# Reading a Helical Binding Site on a Phage Tail Assembly Chaperone

## The target's helical surface

A glutamate is the most distinctive residue of this site, because it offers a charge and hydrogen-bonding groups on a surface otherwise rich in valine, leucine and phenylalanine. The target is a tail assembly chaperone from an unclassified member of the Caudoviricetes, the tailed phages; such proteins assist in building the phage tail. The chain modelled here may be only one domain of it.

Target sequence: MRFPEMTTVVVDAATGIAKPATLIDELLAEKPQLFRKVIQFTDDIAIPIPTQEQAKAIQKAESPEQMVRLMFGDQFDAVEKYCEGLPVGAGVVALAKLVEAIKDSLPDIDHVFAEYGIDRSEVEAQYNAKLNKAE

The binder is a nanobody, a single antibody domain that reaches its target mainly through three loops, CDR1, CDR2 and CDR3.

Starting nanobody sequence: QVKLEESGGGLVQAGRSLRLSCAASEHIYSFYLMGWFRQAPGKERESVAVIIAGDSFKSYADSVKGRFTISRDNAKKTLYLQMNSLKPEDTAVYYCAASKELRFDDLSWGQGTQVTVSS

Co-folded model of the target and the binder:
Amino acid sequence: MRFPEMTTVVVDAATGIAKPATLIDELLAEKPQLFRKVIQFTDDIAIPIPTQEQAKAIQKAESPEQMVRLMFGDQFDAVEKYCEGLPVGAGVVALAKLVEAIKDSLPDIDHVFAEYGIDRSEVEAQYNAKLNKAE
Amino acid sequence: QVKLEESGGGLVQAGRSLRLSCAASEHIYSFYLMGWFRQAPGKERESVAVIIAGDSFKSYADSVKGRFTISRDNAKKTLYLQMNSLKPEDTAVYYCAASKELRFDDLSWGQGTQVTVSS
Repeated sequence: MRFPEMTTVVVDAATGIAKPATLIDELLAEKPQLFRKVIQFTDDIAIPIPTQEQAKAIQKAESPEQMVRLMFGDQFDAVEKYCEGLPVGAGVVALAKLVEAIKDSLPDIDHVFAEYGIDRSEVEAQYNAKLNKAE
Repeated sequence: QVKLEESGGGLVQAGRSLRLSCAASEHIYSFYLMGWFRQAPGKERESVAVIIAGDSFKSYADSVKGRFTISRDNAKKTLYLQMNSLKPEDTAVYYCAASKELRFDDLSWGQGTQVTVSS
């Protein structure tokens, strides 16, 4: 038996009728943050969740300035103006909360692999085997 | 810990200007938060001006807006506070502070420099 039988049910929002839960239904219930599309900073300012390419760039940033410019993207000027309009303490805290929310949205691939039983070493071994063939 | 050393304080007449400097022992572009704080006798230390994520965000206490300007020079590893139109109420010990995190409870502090504004 490779996987336990799924016996969990959910209510179909469109019909109101119970249906068997999918693996995605269970993942959404356990880790809803993985499905977030934006971080809503204010009513008027929303930051898209970084793509994998954007997340890599953020993680390689060489300064706090470079990091926040990458994080806020097209919303940088709006975030800056909003925070500068706050009292000093509130502005610092608001900016800190936004930065932490964006950091929390970045994937920890090794942690996700471990939590779902994916062996990273097997993935790396397959990749290394491809490198040896390519010469 | 980063070492911060303030200079430029002194006795000055009201209406005049002073420029404070804060020399850092390491490059300052790596700091999330730098700022100037002050403490008058018998009062709590208060924020005067902060600069966040390099030059991306500058903020000032209401009491100094329009008179004080925070700035930095990365090549000289130095944070500045230009204080114009000084008032006796600006009399305090001024402290430079910095953190590699965006939080006030992780600040490294300089030793302070006295600014005295006479009427």

Residues are counted sequentially along each chain, not by an antibody scheme. The glutamate is Glu84 of the target. In the starting model, the backbone of the binder's Lys58 hydrogen-bonded to it. Around it, binder residues Val50 and Ser59 met target Val88, Ile52 met Val92 and Leu95, and Ser56 met Phe76. From CDR3, Leu102 lay against Leu95 and Ala96, and Phe104 against Gly89 and Val92. Tyr32 of CDR1 covered Pro64, and Ala53 of CDR2 covered Val68.

All the structures are computed models, and every verdict on binding is a prediction drawn from them, not a measurement. Each variant was compared with the parent sequence, meaning the best design so far.

## CDR2 along the helices

The first variant carried F57L, a swap in CDR2 of the starting nanobody. It was predicted to destabilize the complex. Phe57 had made only slight contact with target Glu80 and Glu84, whereas Leu57 settled against Glu80 and Leu95. Binder residues Ser47 and Leu102 also gained contacts, with Val88 and Val99. The contacts therefore do not explain the loss, and the parent sequence stayed as it was.

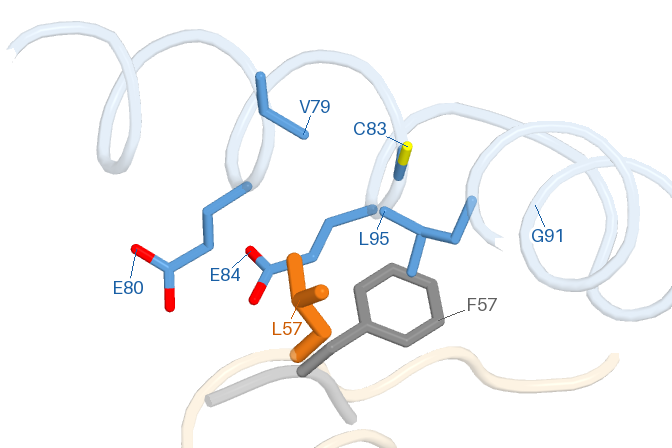
F57L in close-up, with the old side chain in gray, the new one in orange and target residues including Glu80, Glu84 and Leu95 in blue. Only one of the repeated predictions is pictured each time, with dashes for its possible hydrogen bonds; only those that persist from model to model count as bonds in the text.

The next variant joined S30Y, in CDR1, to F57L. This pair, too, was predicted to destabilize the complex. Tyr30 made only light contact with target Glu62 and Pro64, little more than Ser30 had made with Pro64 alone. Leu57 now rested on Phe76 and Glu80. A larger aromatic residue at position 30 probably added little because it found so little surface to cover. The starting nanobody remained the parent sequence.

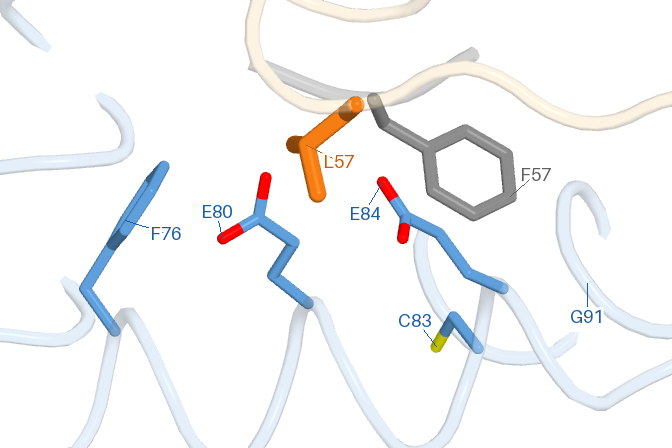
F57L in the variant that also carried S30Y, shown with target residues Phe76, Glu80 and Glu84.

I52L exchanged one greasy side chain for another of the same size in the middle of CDR2. The variant was predicted to destabilize the complex. Both Ile52 and Leu52 lay against target Val92 and Leu95, so the list of contacts shows no difference. The change in branching may have made the fit poorer, but that is only an inference. The parent sequence was kept.

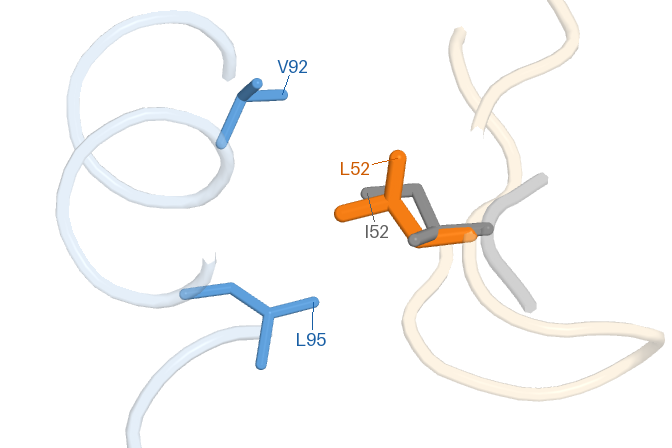
I52L beside target residues Val92 and Leu95.

## CDR2 and CDR3 side by side

One variant placed a charge in each of two loops: A53K in CDR2 and F104D in CDR3. Together they were predicted to destabilize the complex strongly. Ala53 had covered target Val68, and Phe104 had covered Gly89 and Val92; neither replacement could be placed with confidence. Charged groups probably pay a high price for leaving water at such nonpolar contacts. The pair does not show which swap cost more, and the parent sequence was unchanged.

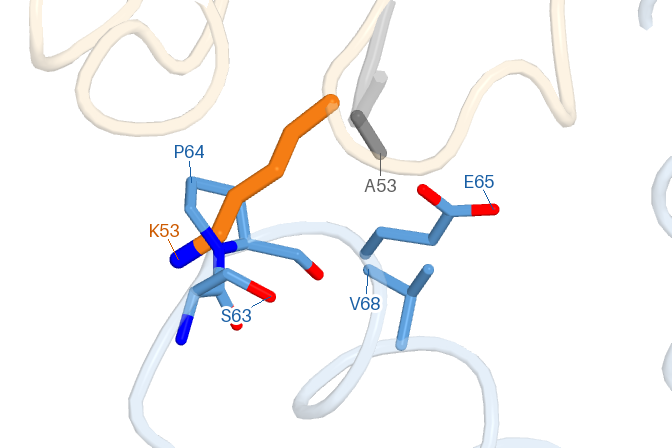
A53K laid onto the earlier design's pose, near target residues Pro64, Glu65 and Val68.

K58R, in CDR2, was then combined with L102F, in CDR3. The variant was predicted to destabilize the complex. Arg58 kept the backbone hydrogen bond to target Glu84. Phe102 stayed on Ala96 but exchanged Leu95 for Val99. The bulkier ring may have suited this spot less well than leucine, although the pair alone cannot assign the loss. The parent sequence carried on.

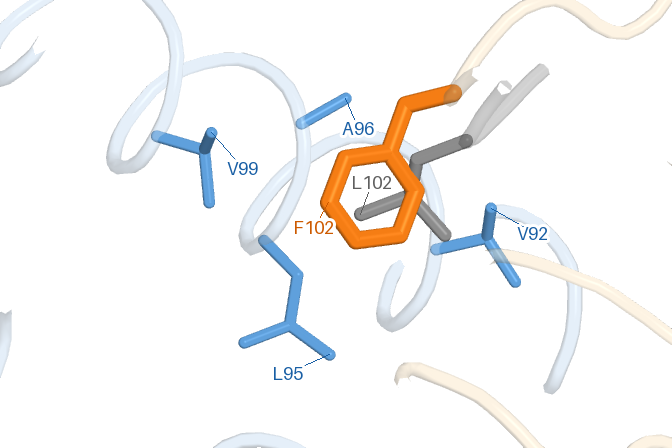
L102F, from the variant that also carried K58R, with target residues Leu95, Ala96 and Val99.

A53D tested a single negative charge at position 53. This variant was predicted to destabilize the complex strongly. The alanine's contact with target Val68 gave way to an aspartate with no dependable placement in the model. A likely reason is that a small nonpolar side chain suits the valine, while a charged one does not. The parent sequence again stood.

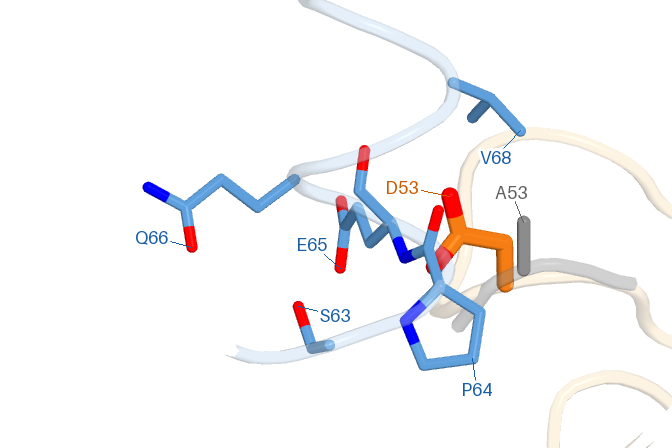
A53D laid onto the earlier design's pose, with target residues Pro64, Glu65 and Val68.

F57E put a negative charge where phenylalanine had been. The variant was predicted to destabilize the complex strongly. Phe57 had lightly touched target Glu80 and Glu84, and Glu57 had no reliable position. Like charges repel, so a glutamate facing two others probably accounts for much of the penalty. The starting nanobody was still the parent sequence.

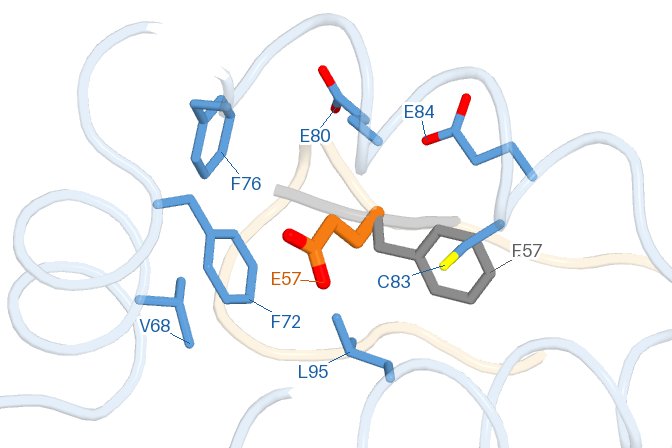
F57E laid onto the earlier design's pose, near target residues Phe76, Glu80 and Glu84.

Another two-loop variant paired Y32F, in CDR1, with L102D, in CDR3. It was predicted to destabilize the complex. Tyr32 had covered target Pro64, and Leu102 had covered Leu95 and Ala96; the model placed neither new residue confidently. Aspartate is a poor match for leucine and alanine, which may explain the result, but the pair leaves each swap's share open. The parent sequence did not change.

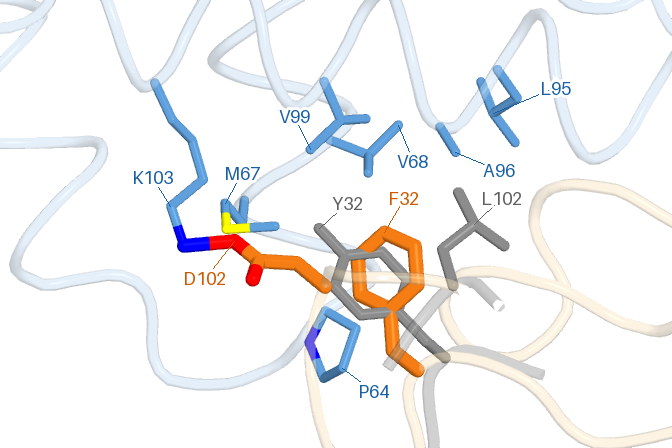
Y32F and L102D, with target residues Pro64, Val68, Leu95 and Ala96.

## CDR3 beside Gly89 and Val92

Two neighboring CDR3 residues changed together in the variant with R103S and F104L. The pair was predicted to stabilize the complex. Arg103 had no steady contact with the target, and Ser103 only grazed Val92. Leu104 kept Val92 but gave up the phenylalanine's contact with Gly89. Elsewhere, binder Ser47 gained Val88 and Ile52 lost Val92. The smaller leucine may simply have fitted better, though neither swap was tested alone. Both were carried forward into a new parent sequence.

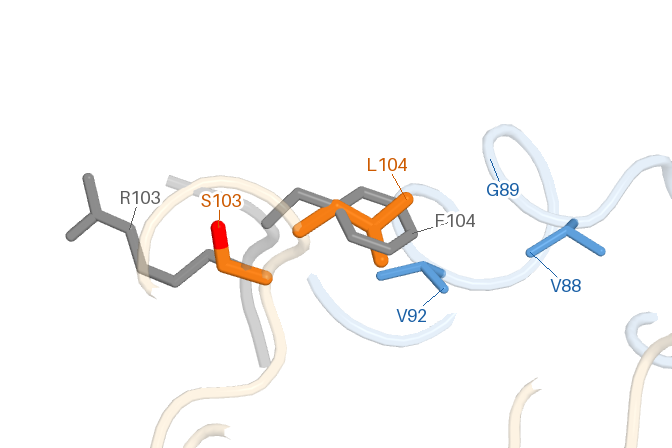
R103S and F104L, shown with target residues Val88, Gly89 and Val92.

## CDR2 around Phe72 and Phe76

F57V returned to position 57, now in the updated parent sequence, where Phe57 made broad contact with target Phe72, Phe76, Val79, Glu80 and Leu95. The variant was predicted to destabilize the complex. Val57 held on to only Glu80 and Leu95. Ile52 gained Val92, while Tyr32 lost Val68 and Ser59 lost Val88. Valine is smaller and not aromatic, so it probably covered too little of the surface around the two phenylalanines. The parent sequence kept Phe57.

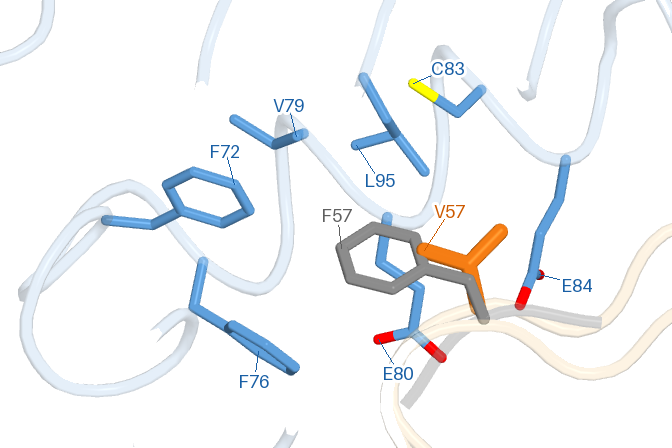
F57V among target residues Phe72, Phe76, Val79, Glu80 and Leu95.

The variant with S56M and S59D altered two CDR2 serines. It was predicted to destabilize the complex strongly. Ser56 had rested on target Phe76 and Ser59 on Val88, and neither replacement took up a confident position. The aspartate's charge was probably unwelcome beside valine, but the methionine's part cannot be separated from it. Both serines stayed in the parent sequence.

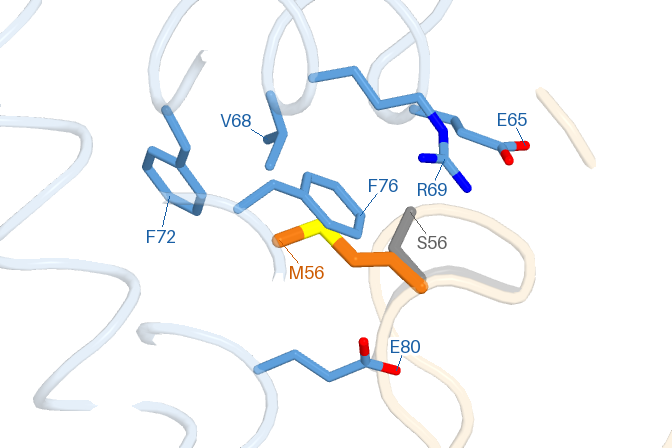
S56M, from the variant that also carried S59D, near target residues Phe72, Phe76 and Glu80.

F57M and L102G came together in the next variant, which was predicted to destabilize the complex strongly. The parent's Phe57 had its broad contact around Phe72 and Phe76, and its Leu102 lay on Leu95 and Ala96. Neither Met57 nor Gly102 was placed reliably. Glycine has no side chain with which to replace leucine's cover, a plausible part of the loss, though not one that this pair isolates. The parent sequence was retained.

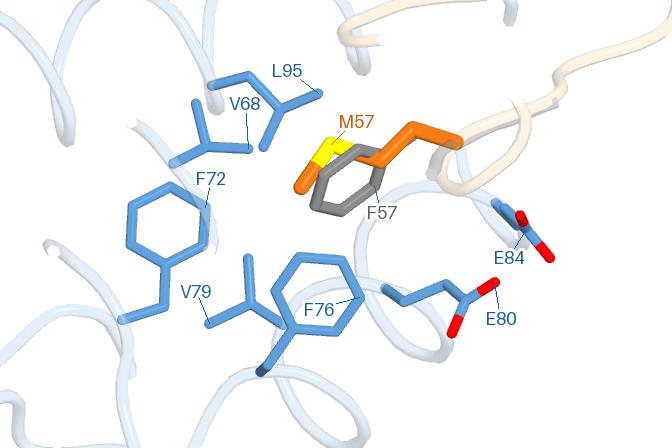
F57M laid onto the earlier design's pose, with target residues Phe72, Phe76, Val79 and Leu95.

F57W was combined with L102K, giving a larger aromatic residue in CDR2 and a positive charge in CDR3. The variant was predicted to destabilize the complex strongly. Both original residues had made nonpolar contacts, and both replacements lacked a trustworthy pose. Lysine's charge sits uneasily against Leu95 and Ala96, which may have contributed; whether tryptophan could serve at position 57 remains unsettled. The parent sequence held.

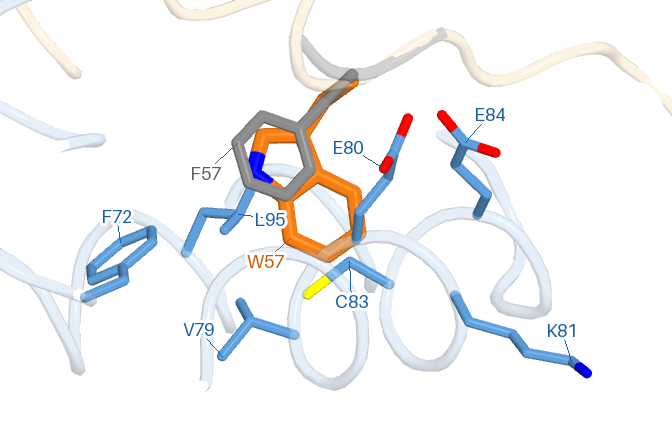
F57W laid onto the earlier design's pose, near target residues Phe72, Val79, Glu80 and Leu95.

K58R was now tried alone. It was predicted to be neutral, leaving the stability of the complex about the same. The hydrogen bond to target Glu84 comes from the backbone of residue 58, and both lysine and arginine kept it. Their shared positive charge probably helps to explain why they were interchangeable. This also makes L102F the likelier source of the loss in the earlier pair, although that pair was tested in a different parent sequence. Lys58 was retained.

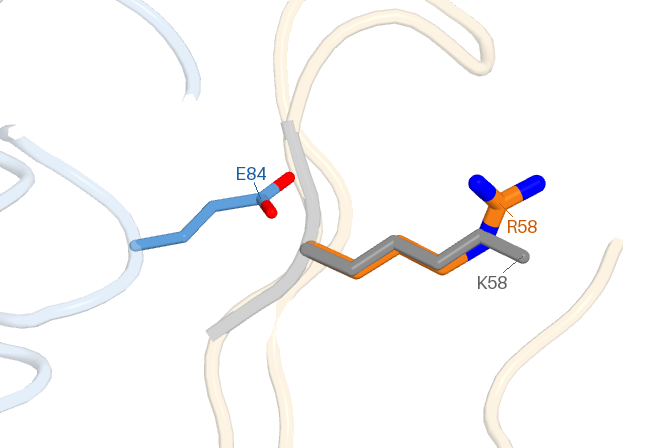
K58R beside target residue Glu84.

G54L and F57P formed another CDR2 pair, which was predicted to destabilize the complex strongly. Gly54 had only brushed target Glu65, while Phe57 had covered the broad patch around Phe72 and Phe76. The model gave neither new residue a confident place. Proline is smaller than phenylalanine and not aromatic, so lost cover is a reasonable suspicion, but the pair cannot apportion the damage. The parent sequence was not altered.

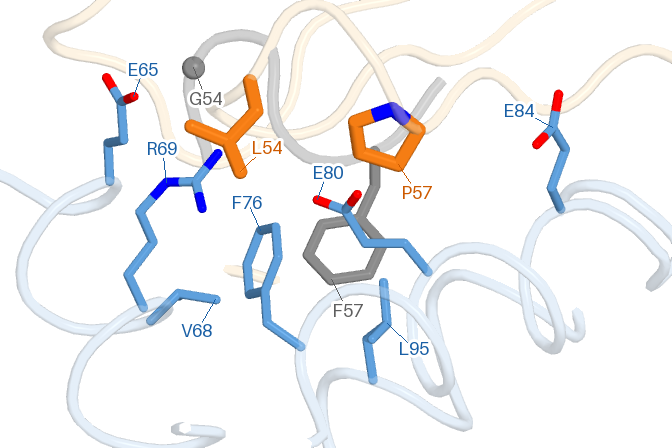
G54L and F57P, with target residues Glu65, Phe76, Glu80 and Leu95.

## CDR1 near Pro64, and its neighbors

Y32F, alone this time, removed a single hydroxyl group from CDR1. The variant was predicted to stabilize the complex. Tyr32 and Phe32 covered the same target residues, Pro64, Met67 and Val68. The gain may reflect the less polar ring, which has no hydroxyl to accommodate at a nonpolar surface. It also points to L102D as the burden in the earlier pair, with the caution that the parent sequence had since changed. Y32F joined R103S and F104L in the new parent sequence.

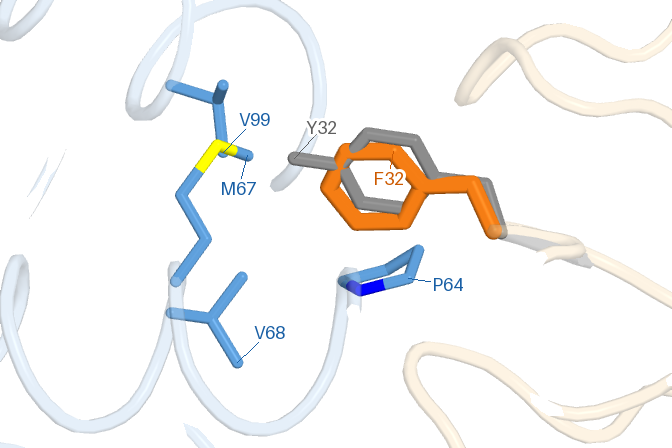
Y32F over target residues Pro64, Met67 and Val68.

G54H and L102M were introduced together, and the variant was predicted to destabilize the complex strongly. Gly54 had lightly touched target Glu65, and Leu102 had lain on Leu95 and Ala96. Neither His54 nor Met102 had a dependable pose. Methionine is nonpolar like leucine, so polarity at position 102 does not explain the result, and its cause stays open. The parent sequence remained in place.

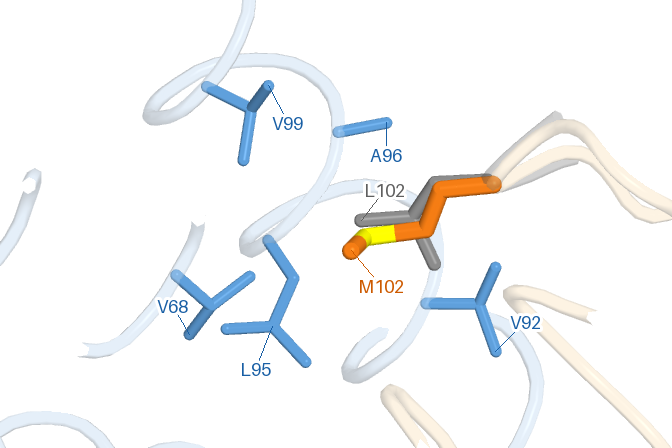
L102M, from the variant that also carried G54H, near target residues Val92, Leu95, Ala96 and Val99.

F31S and L33H made two CDR1 positions more polar. The pair was predicted to destabilize the complex strongly. Phe31 had only skimmed target Pro64, but Leu33 had sat firmly against Val92; the replacements were not placed confidently. Histidine is a poorer partner for valine than leucine is, which may account for part of the loss. Neither swap was carried forward.

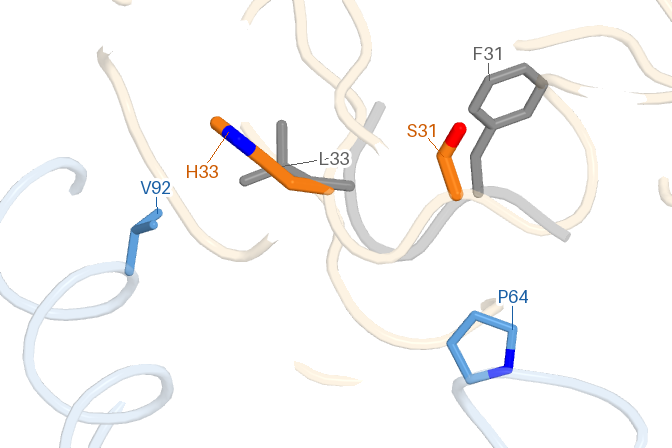
F31S and L33H, with target residues Pro64 and Val92.

The best design overall was therefore the starting nanobody with Y32F, R103S and F104L. It was predicted to be far more stable in complex than the start, though its modelled interface earned only moderate confidence.

Final nanobody sequence: QVKLEESGGGLVQAGRSLRLSCAASEHIYSFFLMGWFRQAPGKERESVAVIIAGDSFKSYADSVKGRFTISRDNAKKTLYLQMNSLKPEDTAVYYCAASKELSLDDLSWGQGTQVTVSS

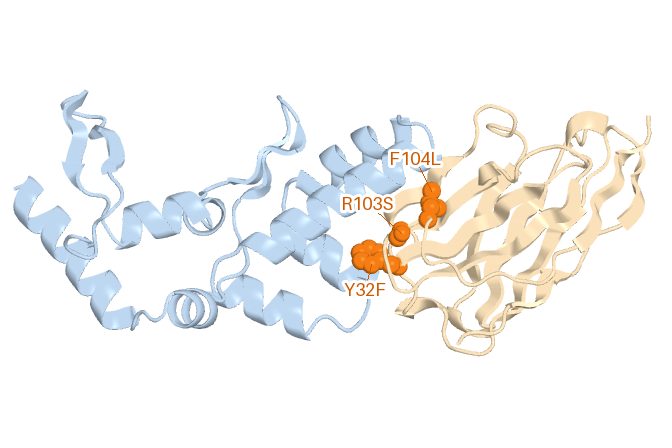
The whole final complex, with the target in pale blue, the binder in pale orange and the side chains that differ from the start as orange spheres.

## What this target wants from a binder

The predictions favor a largely nonpolar binding surface with a few well-placed polar contacts. Position 57 is the clearest case. Phenylalanine spans target Phe72, Phe76, Val79, Glu80 and Leu95 in the final model, and leucine, valine and glutamate each did worse alone. Methionine, tryptophan and proline also failed there, but only alongside other swaps.

Position 53 favors a small, uncharged side chain against Pro64 and Val68: aspartate alone was strongly unfavorable, and lysine fared as badly in a pair. Isoleucine is preferred to leucine at position 52. At position 32, phenylalanine suits Pro64, Met67 and Val68 better than tyrosine does.

In CDR3, leucine at 102 is the safest choice against Leu95 and Ala96. Phenylalanine, aspartate, glycine, lysine and methionine all accompanied losses, though never alone. Leucine at 104, facing Val92, is favored together with serine at 103; their separate contributions are unknown. Leu33, also against Val92, is best kept, with the same caution about paired evidence.

Near Glu84, position 58 tolerates either lysine or arginine, since the backbone makes the hydrogen bond. The final model also shows a salt bridge from binder Arg72 to target Glu65, a contact that no variant tested. Ser56, Ser59 and Gly54 are sensible to leave alone, although their swaps were tried only in pairs. Above all, the predictions advise against putting charge into the nonpolar contacts, or negative charge beside Glu80 and Glu84.